Side-chain replacements in a minibinder against a Haplochromini protein

The target was a reverse transcriptase zinc-binding domain-containing protein from Haplochromini.

Target sequence: MAKYRLMADYLCWKCKIEAGTFLHCFWECSLIAPFWKKVVTLLKGWSGLEVPLTPELCLLGDRSHIPRIHNNIFTVVMVGLVTASRIILRHWKTTVHPELKDWIRAMYILILIQV

Starting binder sequence: SVRERLRRIKRKAESNSPRDRRSGAREAIQLVREFPGSKSDALSIMLKAVKRNSELNPYFLEFLQTMAEQ

Modelled complex:
């Protein structure tokens, strides 16, 4: 019983199939990875910049693979990646997974404030 | 052409007329709907316009939603 409860406590809150490691819950989960793909795809299309779908960029903020340009568009890309992380964290340890409509709404507000 | 439409949108968005600015915003929404390849150029114009003109805020939300649909 205790061992079984500990295994259930290890499971991802959203998919309930894989172990709930940080990397799984924040990046690899079948309910999270599509959200990152949509966000990165949109940011590529919006900016015209190469925005790689990688944990180095999206989770760690390693910008070394993005051309350095000084404009509002680059700022939108960075705000977009941070916003995606914050939405995932908002629903951390819940069954609710992030949706693109929430990211769009957040982007609207944050662009008006920060860009 | 897309280039000509972008020039018109930019001119309207930079106008002193609120009516022209709103018309330019609506045209930007329609352009990205028709030509997804115009997204980055249209976004550049809309970012500058909405930063200076808060009456464009509802149009900017619609613009972002439209860009996400493509």
């Amino acid at each position: 019983m205790a061992k079984y409860r500990l295994m259930a406590d290890y499971l991802c809150w959203k998919c309930k199939i894989e172990a709930g490691t940080f990397l799984h819950c924040f990046w690899e989960c079948s309910l999270i990875a599509p959200f990152w793909k949509k966000v990165v795809t949109l940011l590529k299309g919006w900016s015209g910049l190469e925005v790689p779908l990688t944990p180095e960029l999206c989770l760690l903020g390693d910008r070394s693979h993005i051309p350095r340009i000084h404009n509002n568009i680059f700022t939108v890309v960075m705000v977009g990646l941070v916003t995606a992380s914050r939405i995932i964290l908002r629903h951390w340890k819940t069954t609710v997974h992030p949706e693109l409509k929430d990211w769009i709404r957040a982007m609207y507000i944050l662009i008006l404030i920060q860009v | 052409s897309v280039r000509e439409r972008l020039r018109r949108i930019k001119r309207k968005a930079e106008s002193n007329s609120p009516r022209d600015r709103r018309s330019g915003a609506r045209e930007a929404i329609q352009l990205v709907r028709e030509f997804p390849g115009s997204k980055s150029d249209a976004l550049s114009i809309m970012l500058k316009a909405v930063k200076r003109n808060s009456e464009l805020n509802p149009y900017f939300l619609e613009f972002l939603q439209t860009m996400a649909e493509q």

All structures and effects on binding described here were computed, and none has been tested by experiment.

Trial 1. L47F and K51F were introduced together into the binder's third helix, and predicted affinity fell sharply. L47 had rested against target N72 and V76, while K51 had touched target V115 and hydrogen-bonded to its backbone. The variant could not be placed reliably on the target. Two rigid rings may have been hard to accommodate, and phenylalanine could not supply lysine's hydrogen bond. The starting design remained the current lead.

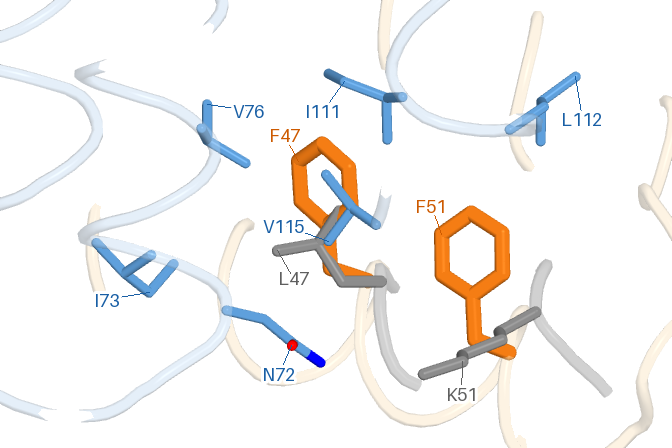
L47F and K51F overlaid on the earlier pose near target N72, V76 and V115, with old side chains gray, new ones orange and target residues blue. These views use one predicted model apiece and draw its polar contacts as dashes; the discussion ignores those that don't recur across predictions.

Trial 2. D41S, also in the third helix, left predicted affinity essentially unchanged. Neither side chain made a lasting contact with the target, which probably explained the tolerance. Elsewhere, the backbone hydrogen bond from binder N57 to target Y108 disappeared at no evident cost. The replacement was not kept.

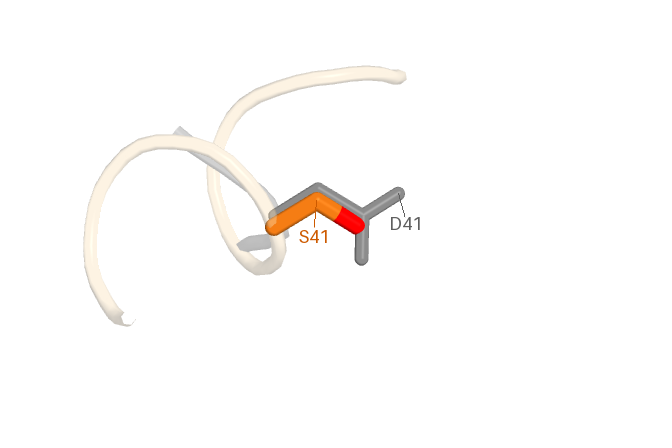
D41S, with no target residue near enough to be shown.

Trial 3. With N57H in the fourth helix, predicted affinity rose. Histidine preserved the backbone hydrogen bond to target Y108 and the contact with target L112, though it no longer packed against Y108. Binder F60 now reached L112 as well, and binder M67 gained a backbone hydrogen bond to target W46. The flat, polar ring may have helped the whole helix settle against the target. This variant became the current lead.

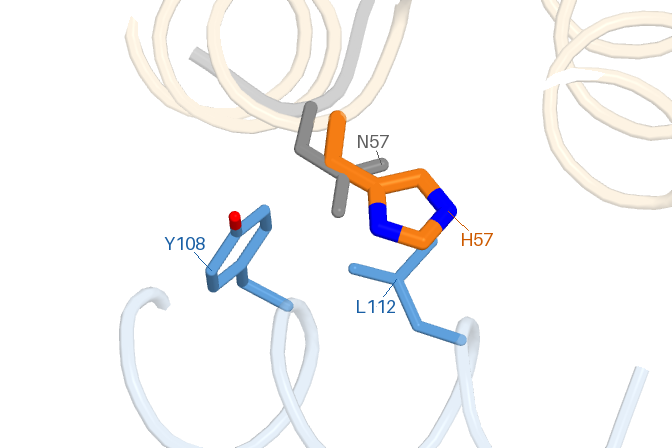
N57H beside target Y108 and L112.

Trial 4. Predicted affinity fell when A68S was made near the end of the fourth helix. Alanine had touched target L42 and I104, whereas serine touched only I104. A hydroxyl group was probably a poor match for these hydrocarbon side chains. New contacts from binder K39 and S40 to target G45 and S47, respectively, did not compensate, and A68 was retained.

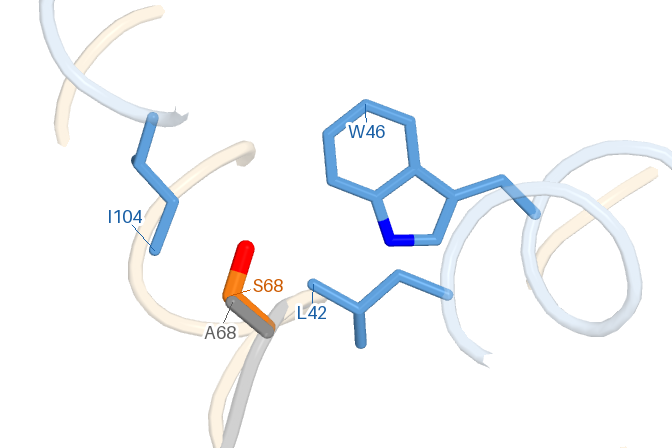
A68S with target L42, W46 and I104.

Trial 5. L61Q, in the fourth helix, brought a large fall in predicted affinity. Like leucine, glutamine lay against target Y108, but binder H57 lost its backbone hydrogen bond to that tyrosine and binder F60 lost its packing there. Binder S40 gained a contact with target S47. The polar amide seemed to unsettle the group of residues around Y108, and the current lead kept L61.

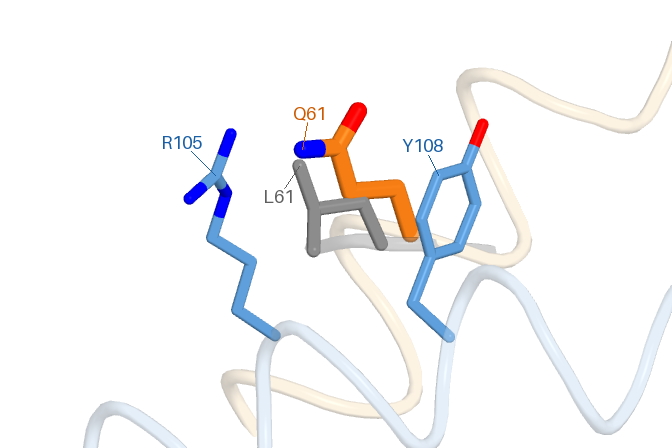
L61Q near target R105 and Y108.

Trial 6. K51F was next tried alone, and predicted affinity fell steeply. In the current lead, lysine lay against target V115; with phenylalanine, no dependable binding arrangement emerged. A flexible, charged chain apparently suited this site better than a rigid ring. The discarded replacement could thus have accounted for trial 1 by itself, leaving the effect of L47F unknown.

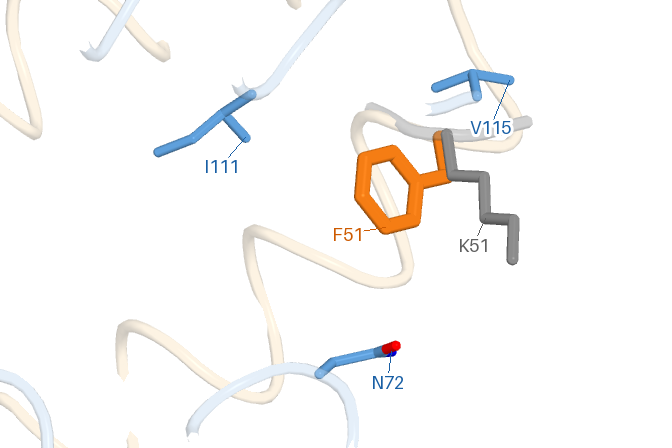
K51F with target N72, I111 and V115.

Trial 7. The replacement L61I lowered predicted affinity greatly. Leucine's packing against target Y108 gave way to an uncertain model of the complex. Isoleucine is equally large and similarly nonpolar, but it branches closer to the backbone and is less favorable in helices. Together with trial 5, this suggested that the position depended on leucine's shape as well as its hydrophobicity, so L61 stayed.

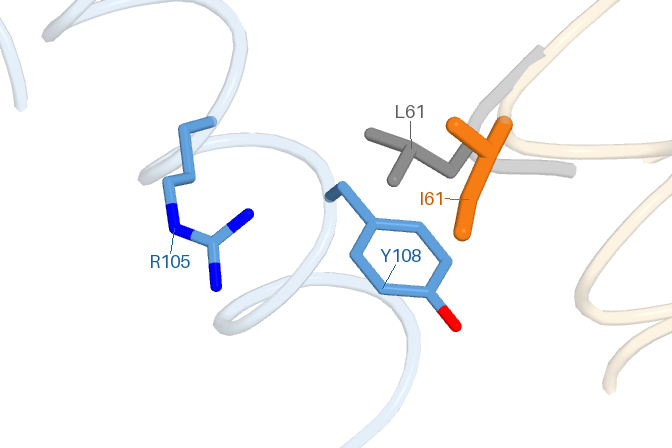
L61I near target R105 and Y108.

Trial 8. A large fall in predicted affinity followed H57E. Histidine had contacted target L112 and made a backbone hydrogen bond to target Y108, but the glutamate variant had no well-defined position on the target. Since both asparagine and histidine had been accommodated, a negative charge beside this largely nonpolar surface was a plausible cause. H57 was retained.

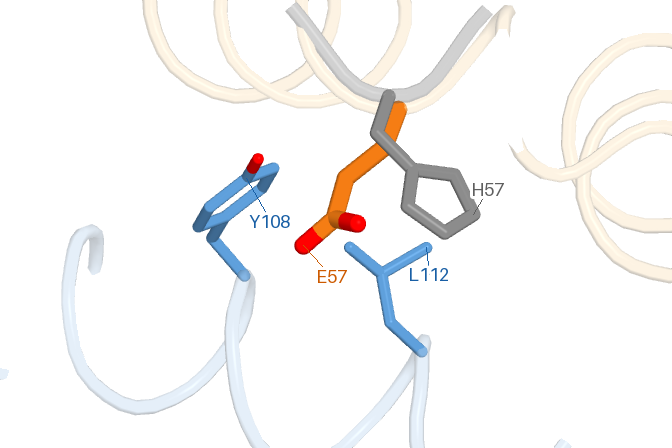
H57E overlaid on the earlier pose, beside target Y108 and L112.

Trial 9. When V50T was made in the third helix, predicted affinity fell markedly. Valine had packed against target L112, and the variant yielded no trustworthy complex. Threonine has almost the same shape but carries a hydroxyl in place of one methyl group. The loss therefore pointed to a need for nonpolar contact with L112, and threonine was set aside.

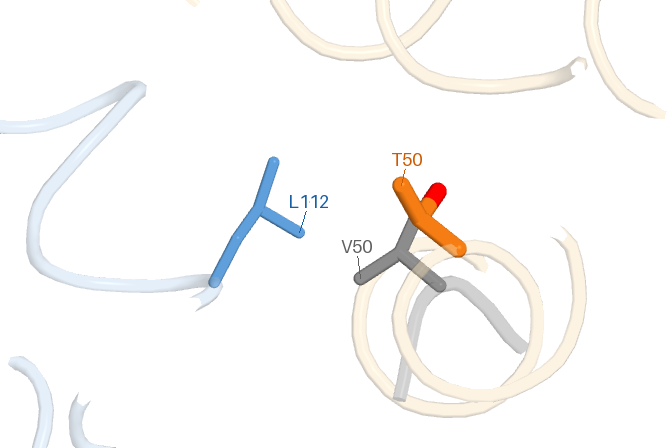
V50T next to target L112.

Trial 10. S40V in the third helix was combined with F60K in the fourth, and predicted affinity fell a long way. S40 had only grazed target residues G45 to G48 and I73, whereas F60 had packed against target Y108, I111 and L112. The variant's placement was unresolved. Putting a charge on that hydrophobic patch was the likelier cause, although the two effects could not be separated. Neither replacement was kept.

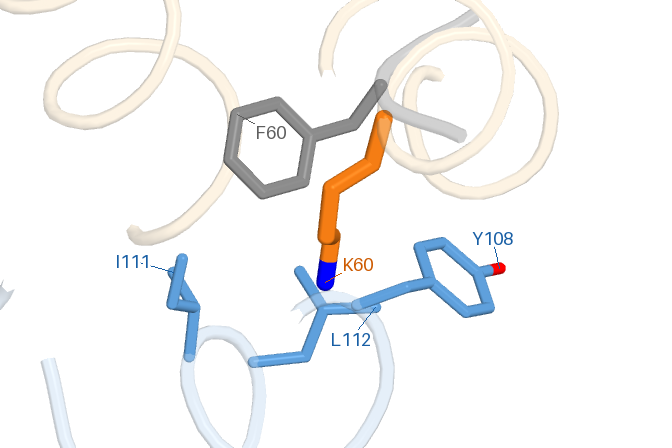
F60K overlaid on the earlier pose, with target Y108, I111 and L112.

Trial 11. F60H on its own also produced a steep fall in predicted affinity. Phenylalanine had covered target Y108, I111 and L112, but with histidine the model found no convincing fit. An aromatic ring alone was evidently insufficient, perhaps because histidine is smaller and has nitrogens that need hydrogen-bonding partners. The current lead kept F60.

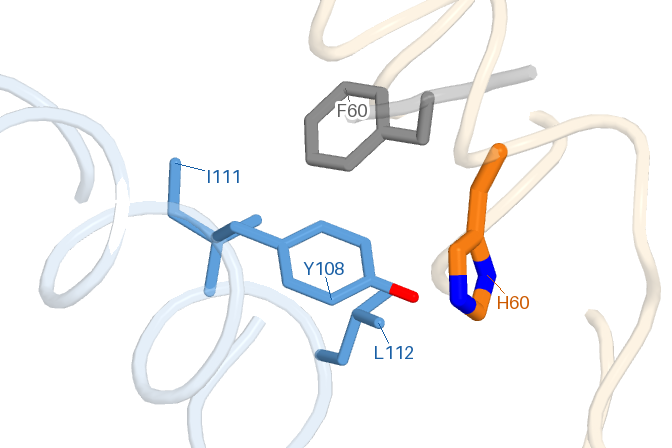
F60H overlaid on the earlier pose, with target Y108, I111 and L112.

Trial 12. Predicted affinity fell heavily with L64K in the fourth helix. Leucine had nestled among target W46, M107 and Y108, and the lysine variant could not be docked with any certainty. Burying a charged amine among these groups would probably have cost it its surrounding water without providing an opposite charge. L64 remained.

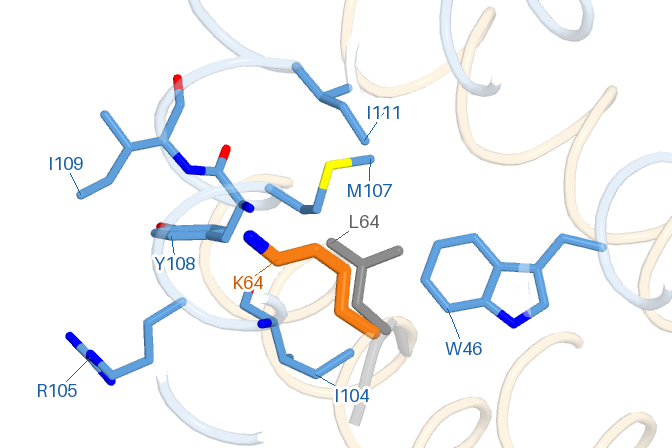
L64K overlaid on the earlier pose, among target residues including W46, M107 and Y108.

Trial 13. The pair S40N and F60G caused a large fall in predicted affinity. Serine's contacts around target W46 had been marginal, but glycine removed the entire side chain that had met target Y108, I111 and L112. It may also have loosened the helix. No reliable complex resulted, consistent with the importance of F60, although S40N could have contributed. Both were dropped.

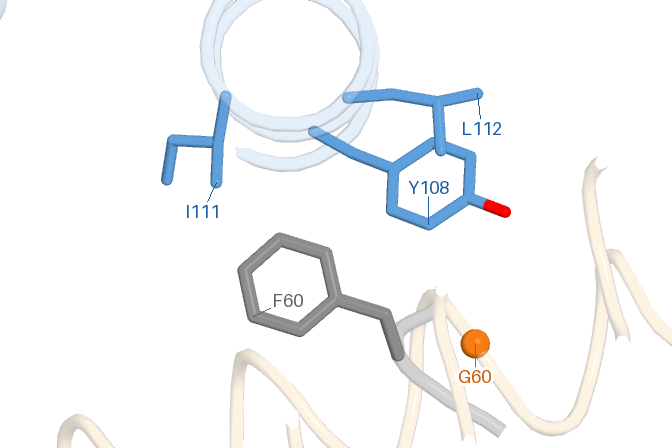
F60G opposite target Y108, I111 and L112.

Trial 14. Q65E, in the fourth helix, raised predicted affinity. Glutamine and glutamate each only brushed target I104, so the contacts did not explain the gain. The new negative charge might have been attracted to nearby target R105, but no salt bridge was seen. The variant, now carrying H57 and E65, became the current lead.

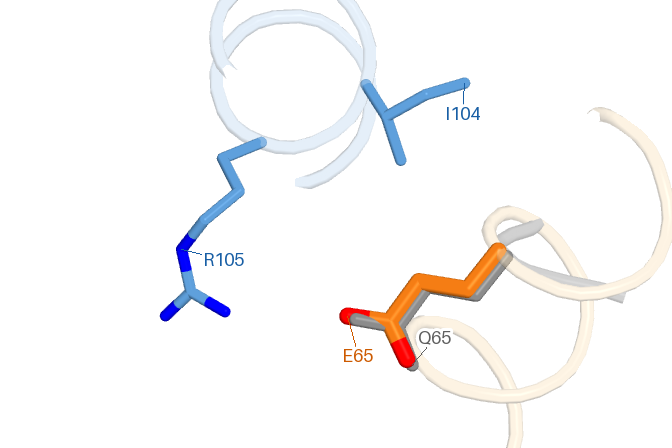
Q65E near target I104 and R105.

Trial 15. After L47V, predicted affinity stayed about level. Leucine had contacted target N72 and V76, while the shorter valine met target I111 instead. Binder S44 gained a contact with target I73, and binder A68 with target L42. These contacts may have offset the ones lost, suggesting some freedom for aliphatic side chains at this position. The current lead kept L47.

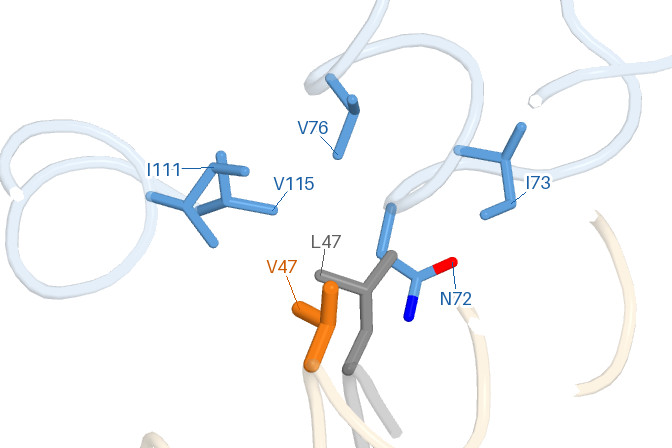
L47V among target N72, I73, V76, I111 and V115.

Trial 16. S40P and V50I were made together in the third helix, and predicted affinity rose. In the current lead, S40 had hydrogen-bonded to the backbone of target W46; proline instead packed against target W46 and S47. Its neighbor K39 gained contacts with target G45 and W46. Isoleucine maintained valine's contact with target L112, while binder F60 lost its own. Proline may have steadied the start of the helix, and isoleucine offered more nonpolar surface, but neither could be credited separately. Both entered the current lead.

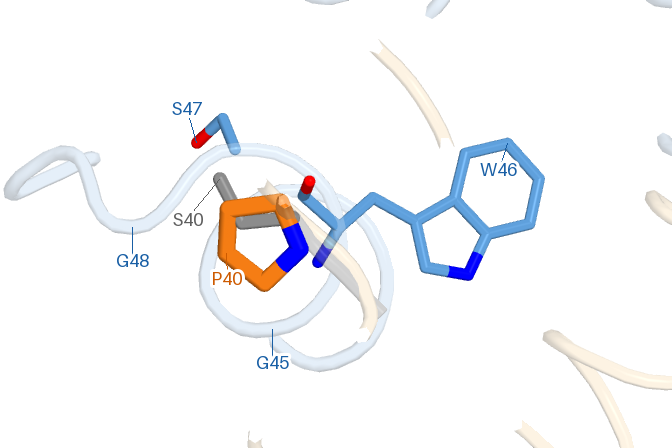
S40P beside target G45, W46, S47 and G48.

Trial 17. Combining P58N and F60V in the fourth helix lowered predicted affinity. Proline had made glancing contact with target Y108, and asparagine made no persistent contact. Valine kept phenylalanine's contact with Y108 but exchanged target I111 for L112. Binder H57 lost its backbone hydrogen bond to Y108, I50 left L112, and K39 left target G45. The smaller side chain at 60, the loss of proline's rigidity, or both may have loosened the fit. The pair was not kept.

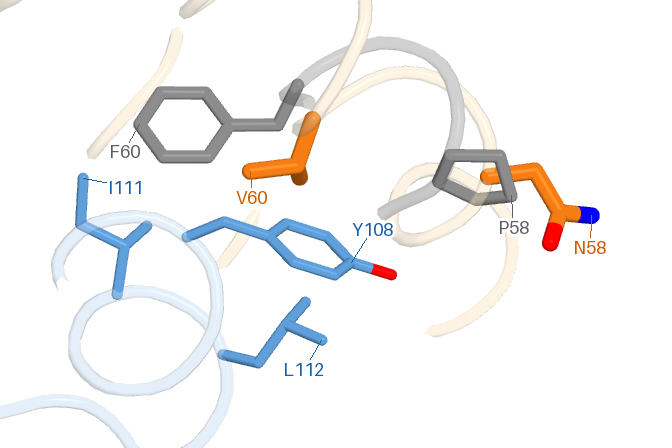
P58N and F60V with target Y108, I111 and L112.

Trial 18. With K39H in the third helix and L56V in the fourth, predicted affinity fell sharply. K39 had lain along target G45 and W46, whereas L56 had no regular contact with the target. The variant lacked a credible bound arrangement. Histidine may have fitted less well than the flexible lysine, or valine may have disturbed the binder's own fold. Neither replacement was adopted.

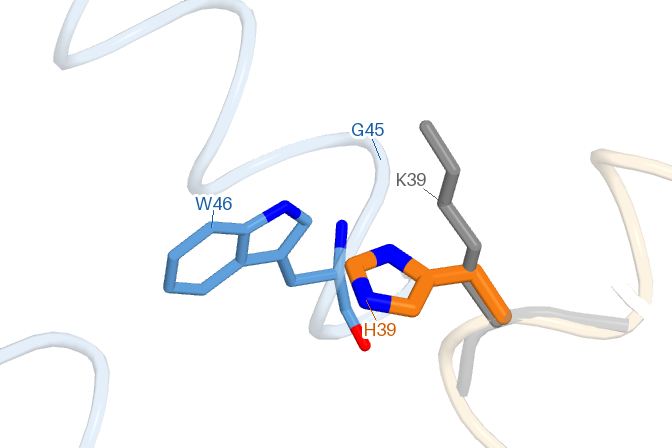
K39H overlaid on the earlier pose, next to target G45 and W46.

The best design was the one from trial 16, carrying S40P, V50I, N57H and Q65E. Its predicted affinity was far higher than that of the starting design, and its interface was modeled with confidence.

Final binder sequence: SVRERLRRIKRKAESNSPRDRRSGAREAIQLVREFPGSKPDALSIMLKAIKRNSELHPYFLEFLETMAEQ

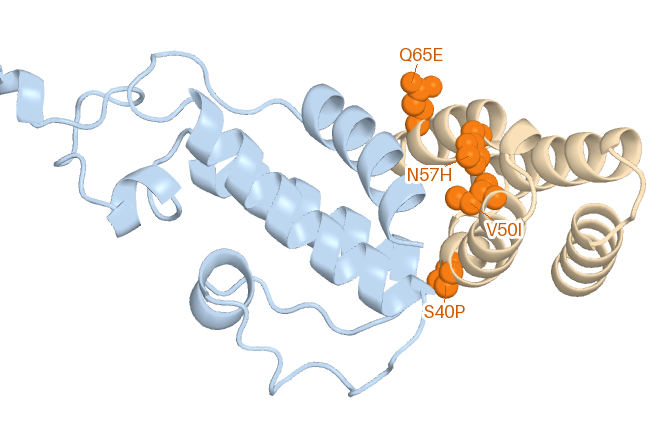
The final complex, with the target pale blue, the binder pale orange and the side chains changed from the start shown as orange spheres.

Overall, the predictions favored a mostly nonpolar face formed by the binder's third and fourth helices. Binder F60, L61 and L64 gathered around target Y108, with F60 and L64 also reaching I111. The preferred side chains were a large hydrophobic ring at 60 and leucine at 61 and 64. Target L112 was best served by an aliphatic residue at binder position 50 and by histidine at 57, where the backbone also hydrogen-bonded to Y108.

Target W46 was the other center of contact, meeting binder K39, P40, L43, L64 and M67, although L43 and M67 were never varied. Around these centers, the models favored alanine over serine at binder position 68, facing target L42 and I104. They accepted leucine or valine at 47, and preferred lysine at 51 beside target V115 and glutamate at 65 on the rim.

The predictions argued against polar or charged replacements at binder positions 50, 60, 61, 64 and 68, a negative charge at 57, and phenylalanine at 51. Even isoleucine was disfavored at 61, suggesting that this target required a match in shape as well as in hydrophobicity.